# Side-chain changes in a minibinder against an exonuclease domain-containing protein

The starting design is a helical minibinder of 75 residues that lays two helices against an exonuclease domain-containing protein from unclassified Verrucomicrobiota.

Target sequence, possibly one domain of the protein: MDFTAIDFETANCARGSICAVGLVRVENGKTVATLNTLVDPRADFDRRCMSVHGITPDDVRGAPTFPEVWQKMRPFLYDNVVAHNAAFDMSCLHAALAEYRPPDAGEFDYICTLSISRRLRGRGGNRLDELARALGIGGFRHHDAYEDAAVCAEIFKIFETRTNVNAFKKRFFPPF

Starting design: MKMTREERIKEREEMYKVRQEAMQKLLKILEKLNDKDKKKFYKLQPKYVLKYEKADLEEQKKLAKKQIKEFKEKF

A model of the two together, with the target as the first chain:
């Protein structure tokens, strides 16, 4: 199917503190568009978050804010959004949209590759890096939003050949 | 030619406004569409997103007019 894989990094424990966005649009099995951008969350950074993804306050100085990034993202959020542990990414998006309140915050369908992996493989080994390794997908920097979104896209293409991925479809509702 | 950080931010903000105004007009079209035509609407968007990303401010103003005209005719 056609889909858009996404991944967010956050600056702190606030769900709306998005500091990086990765996006990969796949049509007919091919990547046709990408987005790879830092985001100025206009918020403090937790040391724990920085230790995971390596993004610092200095890195986001002068970066676009979430409204500017949303303008680039929104056109791709249709015909299934895909994320690994999508509940996290949807909660981040929900919180960011609650603050920004854009008129184009529509609904869309999404699918979680973590949910599919747990169904096919059981409870263990379902983190993105573990799953990528088990499926023979290598050569990426884990905790980079764009590279994680790209790996998620490759994983989803494999899962399409192994199960009915439409059975995992959920719907995102904006906060307004 | 090297723009200052502040000049780059200001230009980016102006481009954001151009695209936001266009989006408001396109949204009026979108809200009247059935689900099938909404899907067609969204499938046409990547063509313009790619053009906007390559365009300077004046080119984006022209793209916005072209995008609105095409969508009014098609939908």
């Amino acid at each position: 199917m056609d889909f858009t894989a996404i991944d967010f990094e956050t600056a702190n424990c606030a769900r709306g503190s998005i500091c990086a966005v990765g996006l990969v649009r796949v049509e007919n099995g091919k990547t046709v568009a990408t987005l790879n951008t830092l985001v100025d969350p206009r918020a403090d950074f937790d040391r724990r978050c920085m230790s995971v993804h390596g993004i610092t306050p200095d890195d986001v100085r002068g970066a676009p804010t979430f409204p500017e990034v949303w303008q680039k993202m929104r056109p791709f959020l249709y015909d299934n959004v895909v994320a690994h542990n999508a509940a996290f990414d949807m909660s981040c998006l929900h919180a960011a949209l609650a603050e920004y309140r854009p008129p184009d915050a529509g609904e869309f369908d999404y699918i979680c590759t973590l949910s599919i992996s747990r169904r096919l493989r059981g409870r263990g080994g379902n983190r993105l890096d573990e799953l990528a390794r088990a499926l023979g997908i290598g050569g990426f920097r884990h905790h980079d939003a764009y590279e994680d979104a790209a790996v998620c896209a490759e994983i989803f293409k494999i899962f399409e050949t192994r199960t009915n991925v439409n059975a995992f479809k959920k719907r995102f509702f904006p906060p307004f | 030619m090297k723009m200052t950080r502040e000049e780059r931010i200001k230009e980016r903000e102006e481009m954001y406004k151009v695209r936001q105004e266009a989006m408001q007009k396109l949204l009026k079209i979108l809200e009247k569409l059935n689900d099938k035509d909404k899907k067609k609407f969204y499938k046409l968007q990547p063509k313009y997103v790619l053009k906007y990303e390559k365009a300077d401010l004046e080119e984006q103003k022209k793209l916005a007019k072209k995008q609105i005209k095409e969508f009014k005719e098609k939908f």

All structures and binding effects here are computed, so experiments might show something different.

On the binder's first helix, Arg12 forms a salt bridge with target Glu68, Tyr16 rests against target Pro67, Glu68 and Gln71, and Arg19 and Gln20 also meet that glutamine. Further along, binder Met23 and Leu27 reach the target loop containing Asp104. On the second helix, binder Tyr42, Gln45, Pro46 and Val49 cover target Arg74, Pro75, Phe76 and Tyr78, while binder Glu53 pairs with target Lys72.

Each candidate is made from the best binder so far, called the template, and compared with it.

## p.Gln20Val

Problem: What happens when valine replaces Gln20 in the binder's first helix?

Solution: The change is predicted to diminish binding, and the starting design remains the template. Gln20 forms a hydrogen bond with target Gln71, which a valine side chain cannot do, and valine is also less suited to helices. Either could matter, but the candidate has no reliable modelled placement from which to judge.

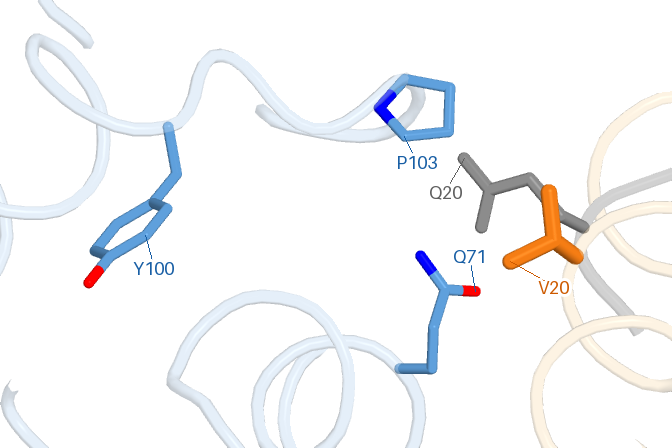
Binder p.Gln20Val, with the old side chain in gray, the new one in orange, and target Gln71, Tyr100 and Pro103 in blue. The close-ups each come from a single predicted structure, whose polar contacts are dashed; the text follows the consensus of the predictions, so the two can differ.

## p.Tyr16Phe

Problem: How does the design fare when Tyr16, in the binder's first helix, becomes phenylalanine?

Solution: It comes out ahead in the prediction and becomes the template. Phe16 keeps the packing against target Pro67, Glu68 and Gln71, along with the backbone hydrogen bond to Gln71. The unchanged contacts do not explain the gain, though a ring without a hydroxyl may be easier to remove from water at this site.

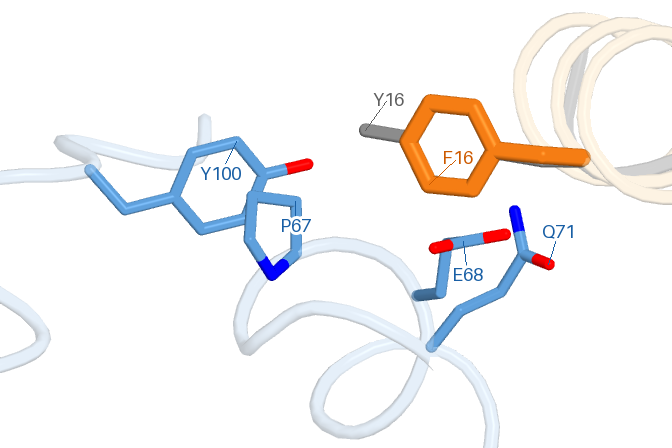
Binder p.Tyr16Phe beside target Pro67, Glu68, Gln71 and Tyr100.

## p.Gln45Met and p.Pro46Ala

Problem: What follows from changing Gln45 to methionine and Pro46 to alanine in the binder's second helix?

Solution: The pair is predicted to boost binding, and both changes are carried forward. Met45 lies against target Pro75 as glutamine did, while Ala46 keeps proline's contact with target Phe76 and adds Pro75. Binder Lys39 now reaches target Tyr78 and binder Val49 reaches target Lys72, although binder Met23 leaves target Pro103.

Removing proline may make the helix more regular, and methionine may suit this nonpolar patch. Neither change is tested alone, so the credit belongs to the pair.

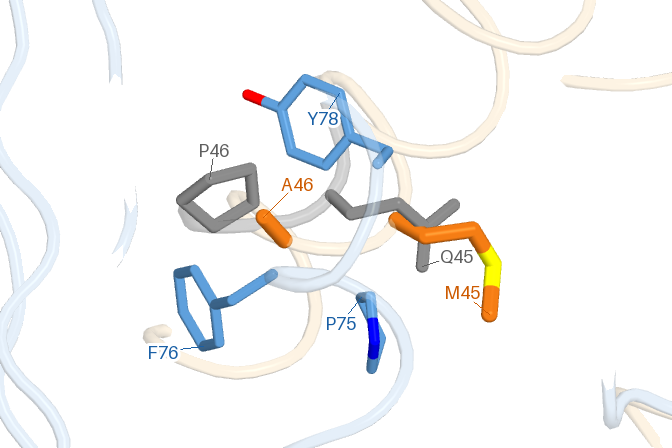
Binder p.Gln45Met and p.Pro46Ala with target Pro75, Phe76 and Tyr78.

## p.Arg5Phe and p.Arg19Asp

Problem: In the binder's first helix, Arg5 becomes phenylalanine and Arg19 becomes aspartate. What is the effect?

Solution: The combination is computed to be strongly unfavorable and is dropped. Phe5 settles against target Gly62, removing a positive charge from beside target Arg61. The short Asp19, however, hardly reaches target Gln71, where arginine had packed. Hydrogen bonds from binder Phe16 to target Gln71 and from binder Gln20 to target Tyr100 disappear, as does the packing of binder Glu53 against target Lys72. Disruption around Gln71 is a plausible cause, but this candidate cannot separate the two changes.

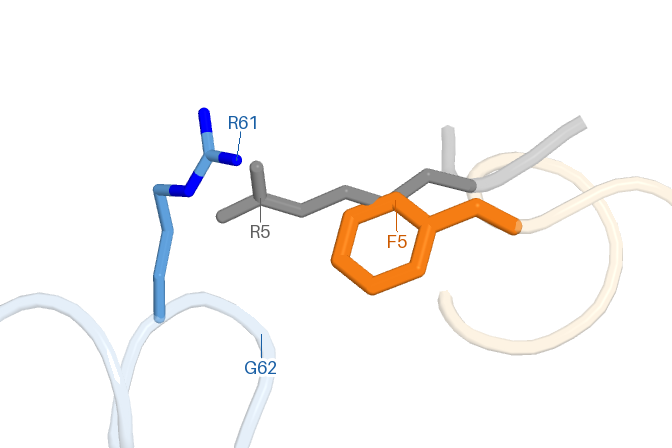
Binder p.Arg5Phe near target Arg61 and Gly62.

## p.Leu44Ile

Problem: What does exchanging Leu44 for its isomer isoleucine do in the binder's second helix?

Solution: Predicted binding is about the same, so the template keeps leucine. Neither side chain makes lasting contact with the target, which probably leaves the interface indifferent to their branching.

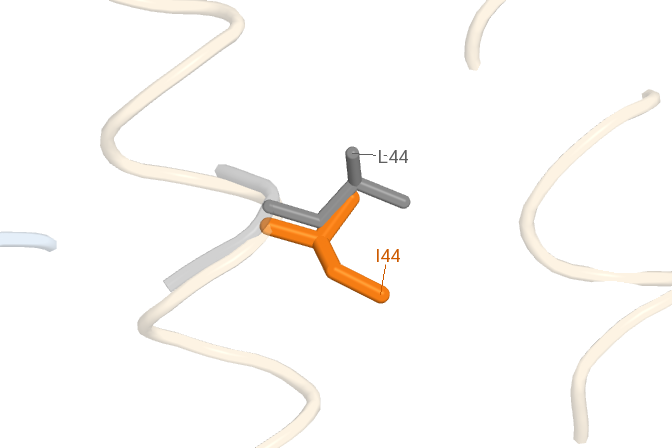
Binder p.Leu44Ile, with no target residue near enough to be drawn.

## p.Leu27Tyr

Problem: How does tyrosine compare with Leu27 in the binder's first helix?

Solution: The two come out level in the prediction, and leucine stays. Both rest on target Pro103 and Asp104. Elsewhere, binder Ile9 gains contact with target Gly62 and binder Arg19 gains a hydrogen bond to target Gln71, while binder Lys39 parts from target Tyr78. The loop seems to have room for a ring without rewarding it.

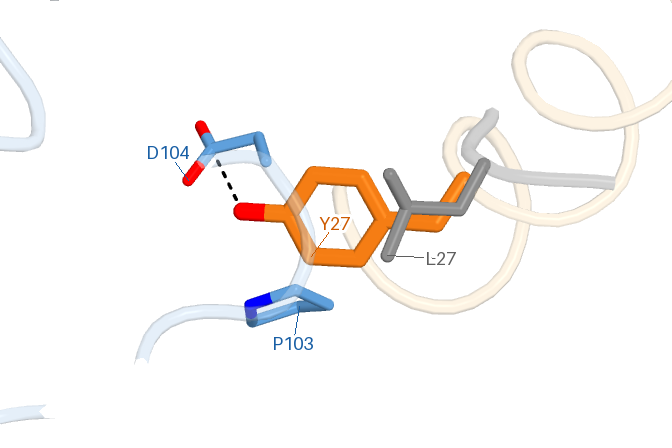
Binder p.Leu27Tyr beside target Pro103 and Asp104.

## p.Arg19Asn and p.Leu50Tyr

Problem: What results when binder Arg19 in the first helix becomes asparagine and Leu50 in the second becomes tyrosine?

Solution: The candidate comes out far behind in the prediction, and neither change is kept. Tyr50 preserves leucine's contact with target Ala33 and adds hydrogen bonds to the backbone of target Val32 and Thr34. Yet Asn19 only grazes target Gln71, and binder Ala46 loses target Pro75.

New hydrogen bonds therefore do not guarantee a better design. Both candidates that shorten Arg19 fare badly, suggesting that its reach or charge matters, although each carries a second change.

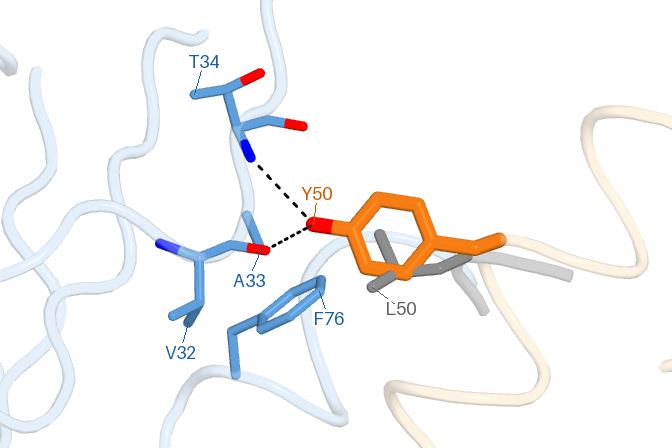
Binder p.Leu50Tyr with target Val32, Ala33, Thr34 and Phe76.

## p.Met23Leu

Problem: What is the effect of leucine in place of Met23 in the binder's first helix?

Solution: The change is computed to be favorable and joins the template. Leucine sits against target Asp104, as methionine did. Binder Gln20 loses its hydrogen bond to target Tyr100 and binder Ala46 loses contact with target Pro75, so the contacts offer no clear reason for the gain. Perhaps a less flexible hydrophobic side chain gives up less freedom on meeting the target.

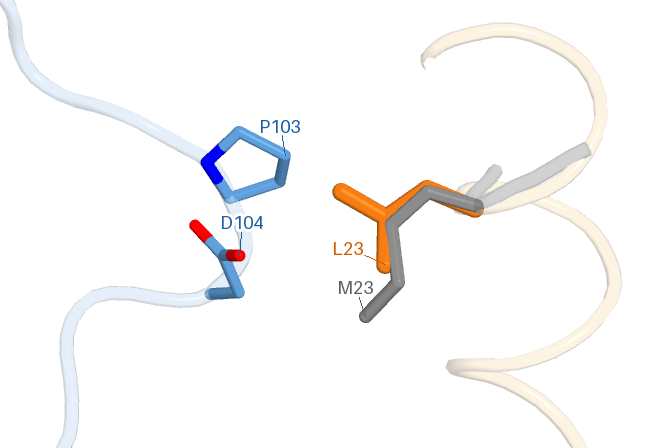
Binder p.Met23Leu next to target Pro103 and Asp104.

## p.Asp35Lys

Problem: Changing Asp35 to lysine reverses a charge in the binder's second helix. How does the design respond?

Solution: The change is computed to be neutral and is not adopted. Asp35 has a backbone hydrogen bond with target Tyr78, whereas Lys35 has no persistent target contact. Binder Ala46 meanwhile regains target Pro75. Either the hydrogen bond contributes little or the recovered packing offsets its loss.

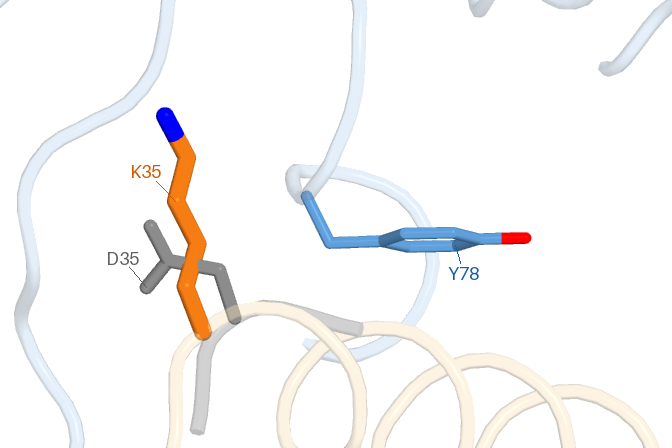
Binder p.Asp35Lys near target Tyr78.

## p.Met3Leu

Problem: What happens when Met3, in the loop at the binder's N terminus, becomes leucine?

Solution: Predicted binding is essentially unchanged, and the template stands. Neither residue engages the target steadily. The same substitution helps at binder position 23, a reminder that its value depends on where it sits.

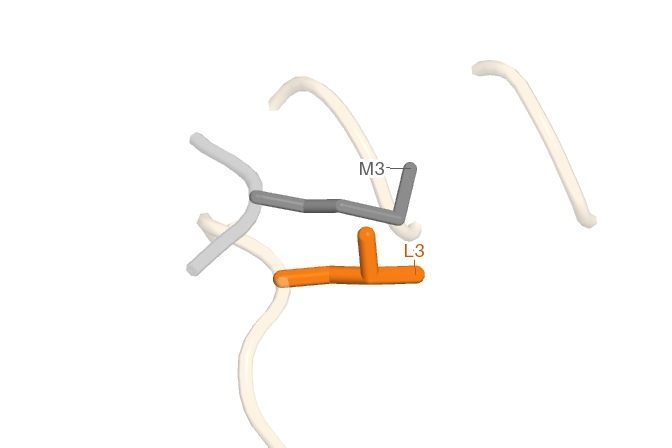
Binder p.Met3Leu, with no target residue within drawing range.

## p.Lys39Trp and p.Ala46Glu

Problem: How does the binder fare with tryptophan for Lys39 and glutamate for Ala46, both in its second helix?

Solution: The pair is predicted to diminish binding sharply and is discarded. In the template, Lys39 lies along target Tyr78 and Asp79 and forms a salt bridge with the latter, while Ala46 meets target Phe76.

The candidate cannot be placed on the target with confidence, so its contacts are unknown. Tryptophan cannot supply the salt bridge, and glutamate would bring a charge to a nonpolar patch. Either or both may be responsible.

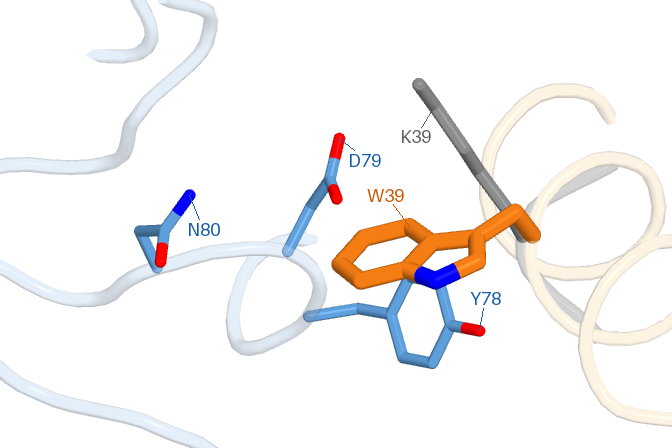
Binder p.Lys39Trp, laid onto the earlier design's pose, with target Tyr78, Asp79 and Asn80.

## p.Lys54Glu

Problem: What does replacing Lys54 with glutamate do in the binder's second helix?

Solution: The prediction is roughly a tie, so lysine remains. Although neighboring binder Glu53 pairs with target Lys72, position 54 has no stable target contact with either charge. One step along a helix turns a side chain by about 100 degrees, so neighbors can have very different roles.

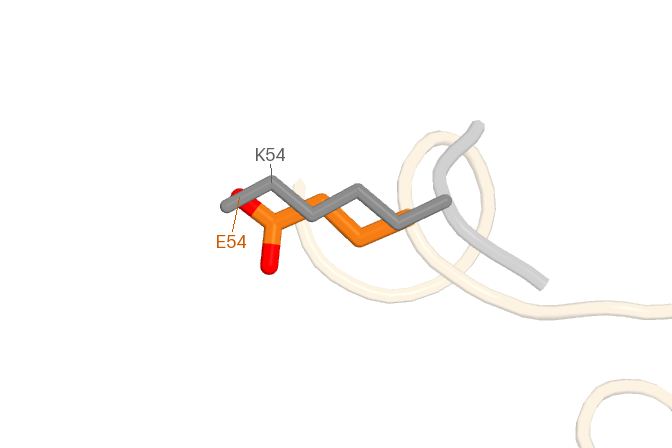
Binder p.Lys54Glu, with no target residue close enough to show.

## p.Arg12Asn and p.Leu23Ala

Problem: What follows when Arg12 becomes asparagine and Leu23 becomes alanine in the binder's first helix?

Solution: Together they are computed to be highly unfavorable, and the template is retained. Arg12 hydrogen-bonds to the backbone of target Gly62 and Ala63, lies against target Pro64 and Glu68, and forms a salt bridge with Glu68. Asn12 merely brushes this site. Ala23 gives up leucine's contact with target Asp104, which binder Leu27 also loses. The helix appears to loosen at two separate places, and the share of each is unresolved.

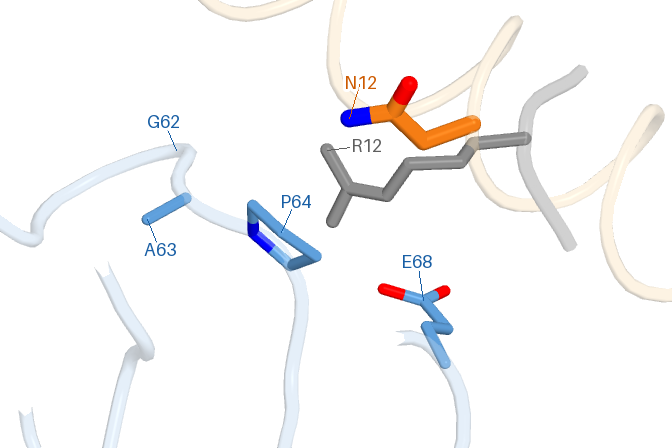
Binder p.Arg12Asn with target Gly62, Ala63, Pro64 and Glu68.

## p.Arg5Tyr

Problem: How does tyrosine perform in place of Arg5 in the binder's first helix?

Solution: It comes out about even in the prediction and is not carried forward. Tyr5 rests on target Gly62 and removes the like-charge pairing with target Arg61. Binder Ala46 gains target Pro75, while binder Lys39 loses target Tyr78.

The apparent repulsion seems to cost little. Tolerance of a ring here also points toward p.Arg19Asp as the trouble in its earlier pairing with p.Arg5Phe, though phenylalanine itself is not tested alone.

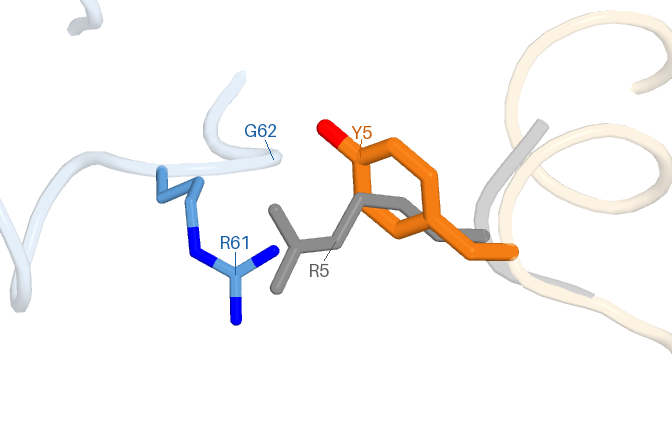
Binder p.Arg5Tyr beside target Arg61 and Gly62.

## p.Leu23Phe

Problem: What is the effect of phenylalanine in place of Leu23 in the binder's first helix?

Solution: Modelled binding holds about steady, and leucine is kept. Phe23 maintains the contact with target Asp104, and binder Ile9 picks up target Gly62. Binder Arg12, Leu27 and Lys39 lose packing against target Glu68, Asp104 and Tyr78, respectively. Position 23 seems to accept either of these sizeable hydrophobic side chains.

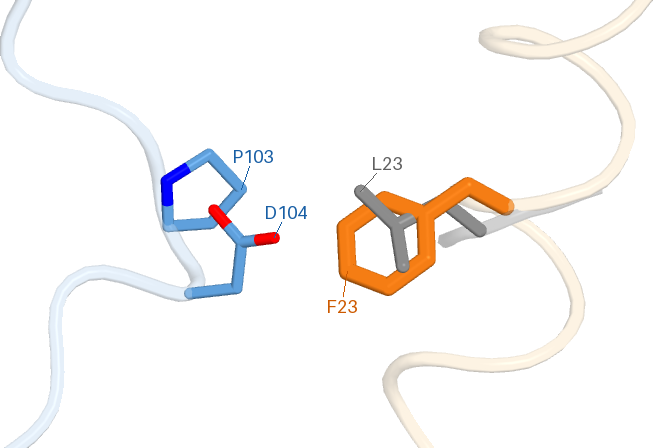
Binder p.Leu23Phe near target Pro103 and Asp104.

## p.Arg12Leu

Problem: What happens when leucine replaces Arg12 in the binder's first helix?

Solution: The change is predicted to diminish binding greatly, so arginine stays. Leu12 makes no sustained target contact, forfeiting the hydrogen bonds to target Gly62 and Ala63, the packing against Pro64 and Glu68, and the salt bridge. Binder Ala46 regains target Pro75, which does not make up the difference. This single change isolates the importance of Arg12, whose length and charged, hydrogen-donating tip probably let it join the target's loop to the adjacent helix.

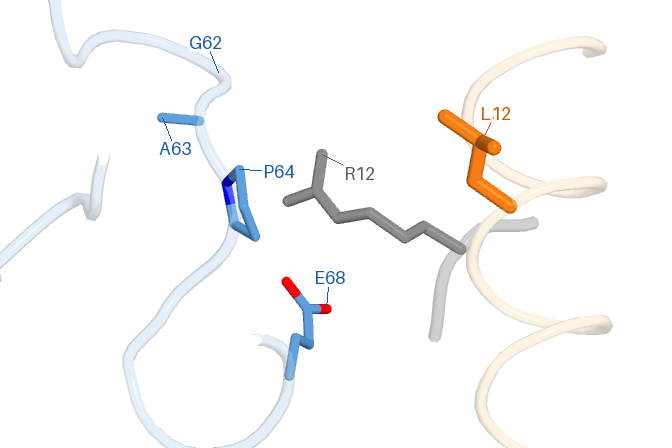
Binder p.Arg12Leu with target Gly62, Ala63, Pro64 and Glu68.

## The final design and what this target wants

The best design carries p.Tyr16Phe, p.Met23Leu, p.Gln45Met and p.Pro46Ala. It comes out far ahead of the start in the prediction, with a confidently modelled interface.

Final design: MKMTREERIKEREEMFKVRQEALQKLLKILEKLNDKDKKKFYKLMAKYVLKYEKADLEEQKKLAKKQIKEFKEKF

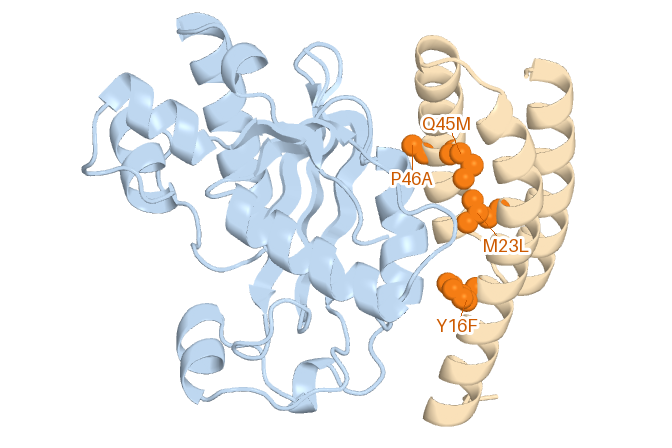
The whole final complex, with the target in pale blue, the binder in pale orange, and side chains that differ from the start as orange spheres.

On the binder's first helix, the predictions favor arginine at position 12 to engage target Glu68 and the backbone of Gly62 and Ala63. Around target Gln71, they favor binder phenylalanine over tyrosine at 16, glutamine over valine at 20, and probably the long arginine at 19. Facing target Pro103 and Asp104, leucine serves at binder positions 23 and 27, where phenylalanine and tyrosine, respectively, do about as well.

On the second helix, the predictions favor binder Met45 and Ala46 together against target Pro75 and Phe76. The final model also has binder Tyr42 on target Arg74 and Tyr78, binder Val49 on target Lys72, Pro75 and Phe76, and salt bridges from binder Lys39 and Glu53 to target Asp79 and Lys72, though none of these is tested alone.

The changes tried at binder positions 3, 5, 35, 44 and 54 bring no predicted benefit. The clearest thing to avoid is losing binder Arg12, and valine at 20 is also unfavorable. With less certainty, because the evidence comes from paired changes, the predictions argue against shortening binder Arg19 and against combining a bulky ring at 39 with a negative charge at 46.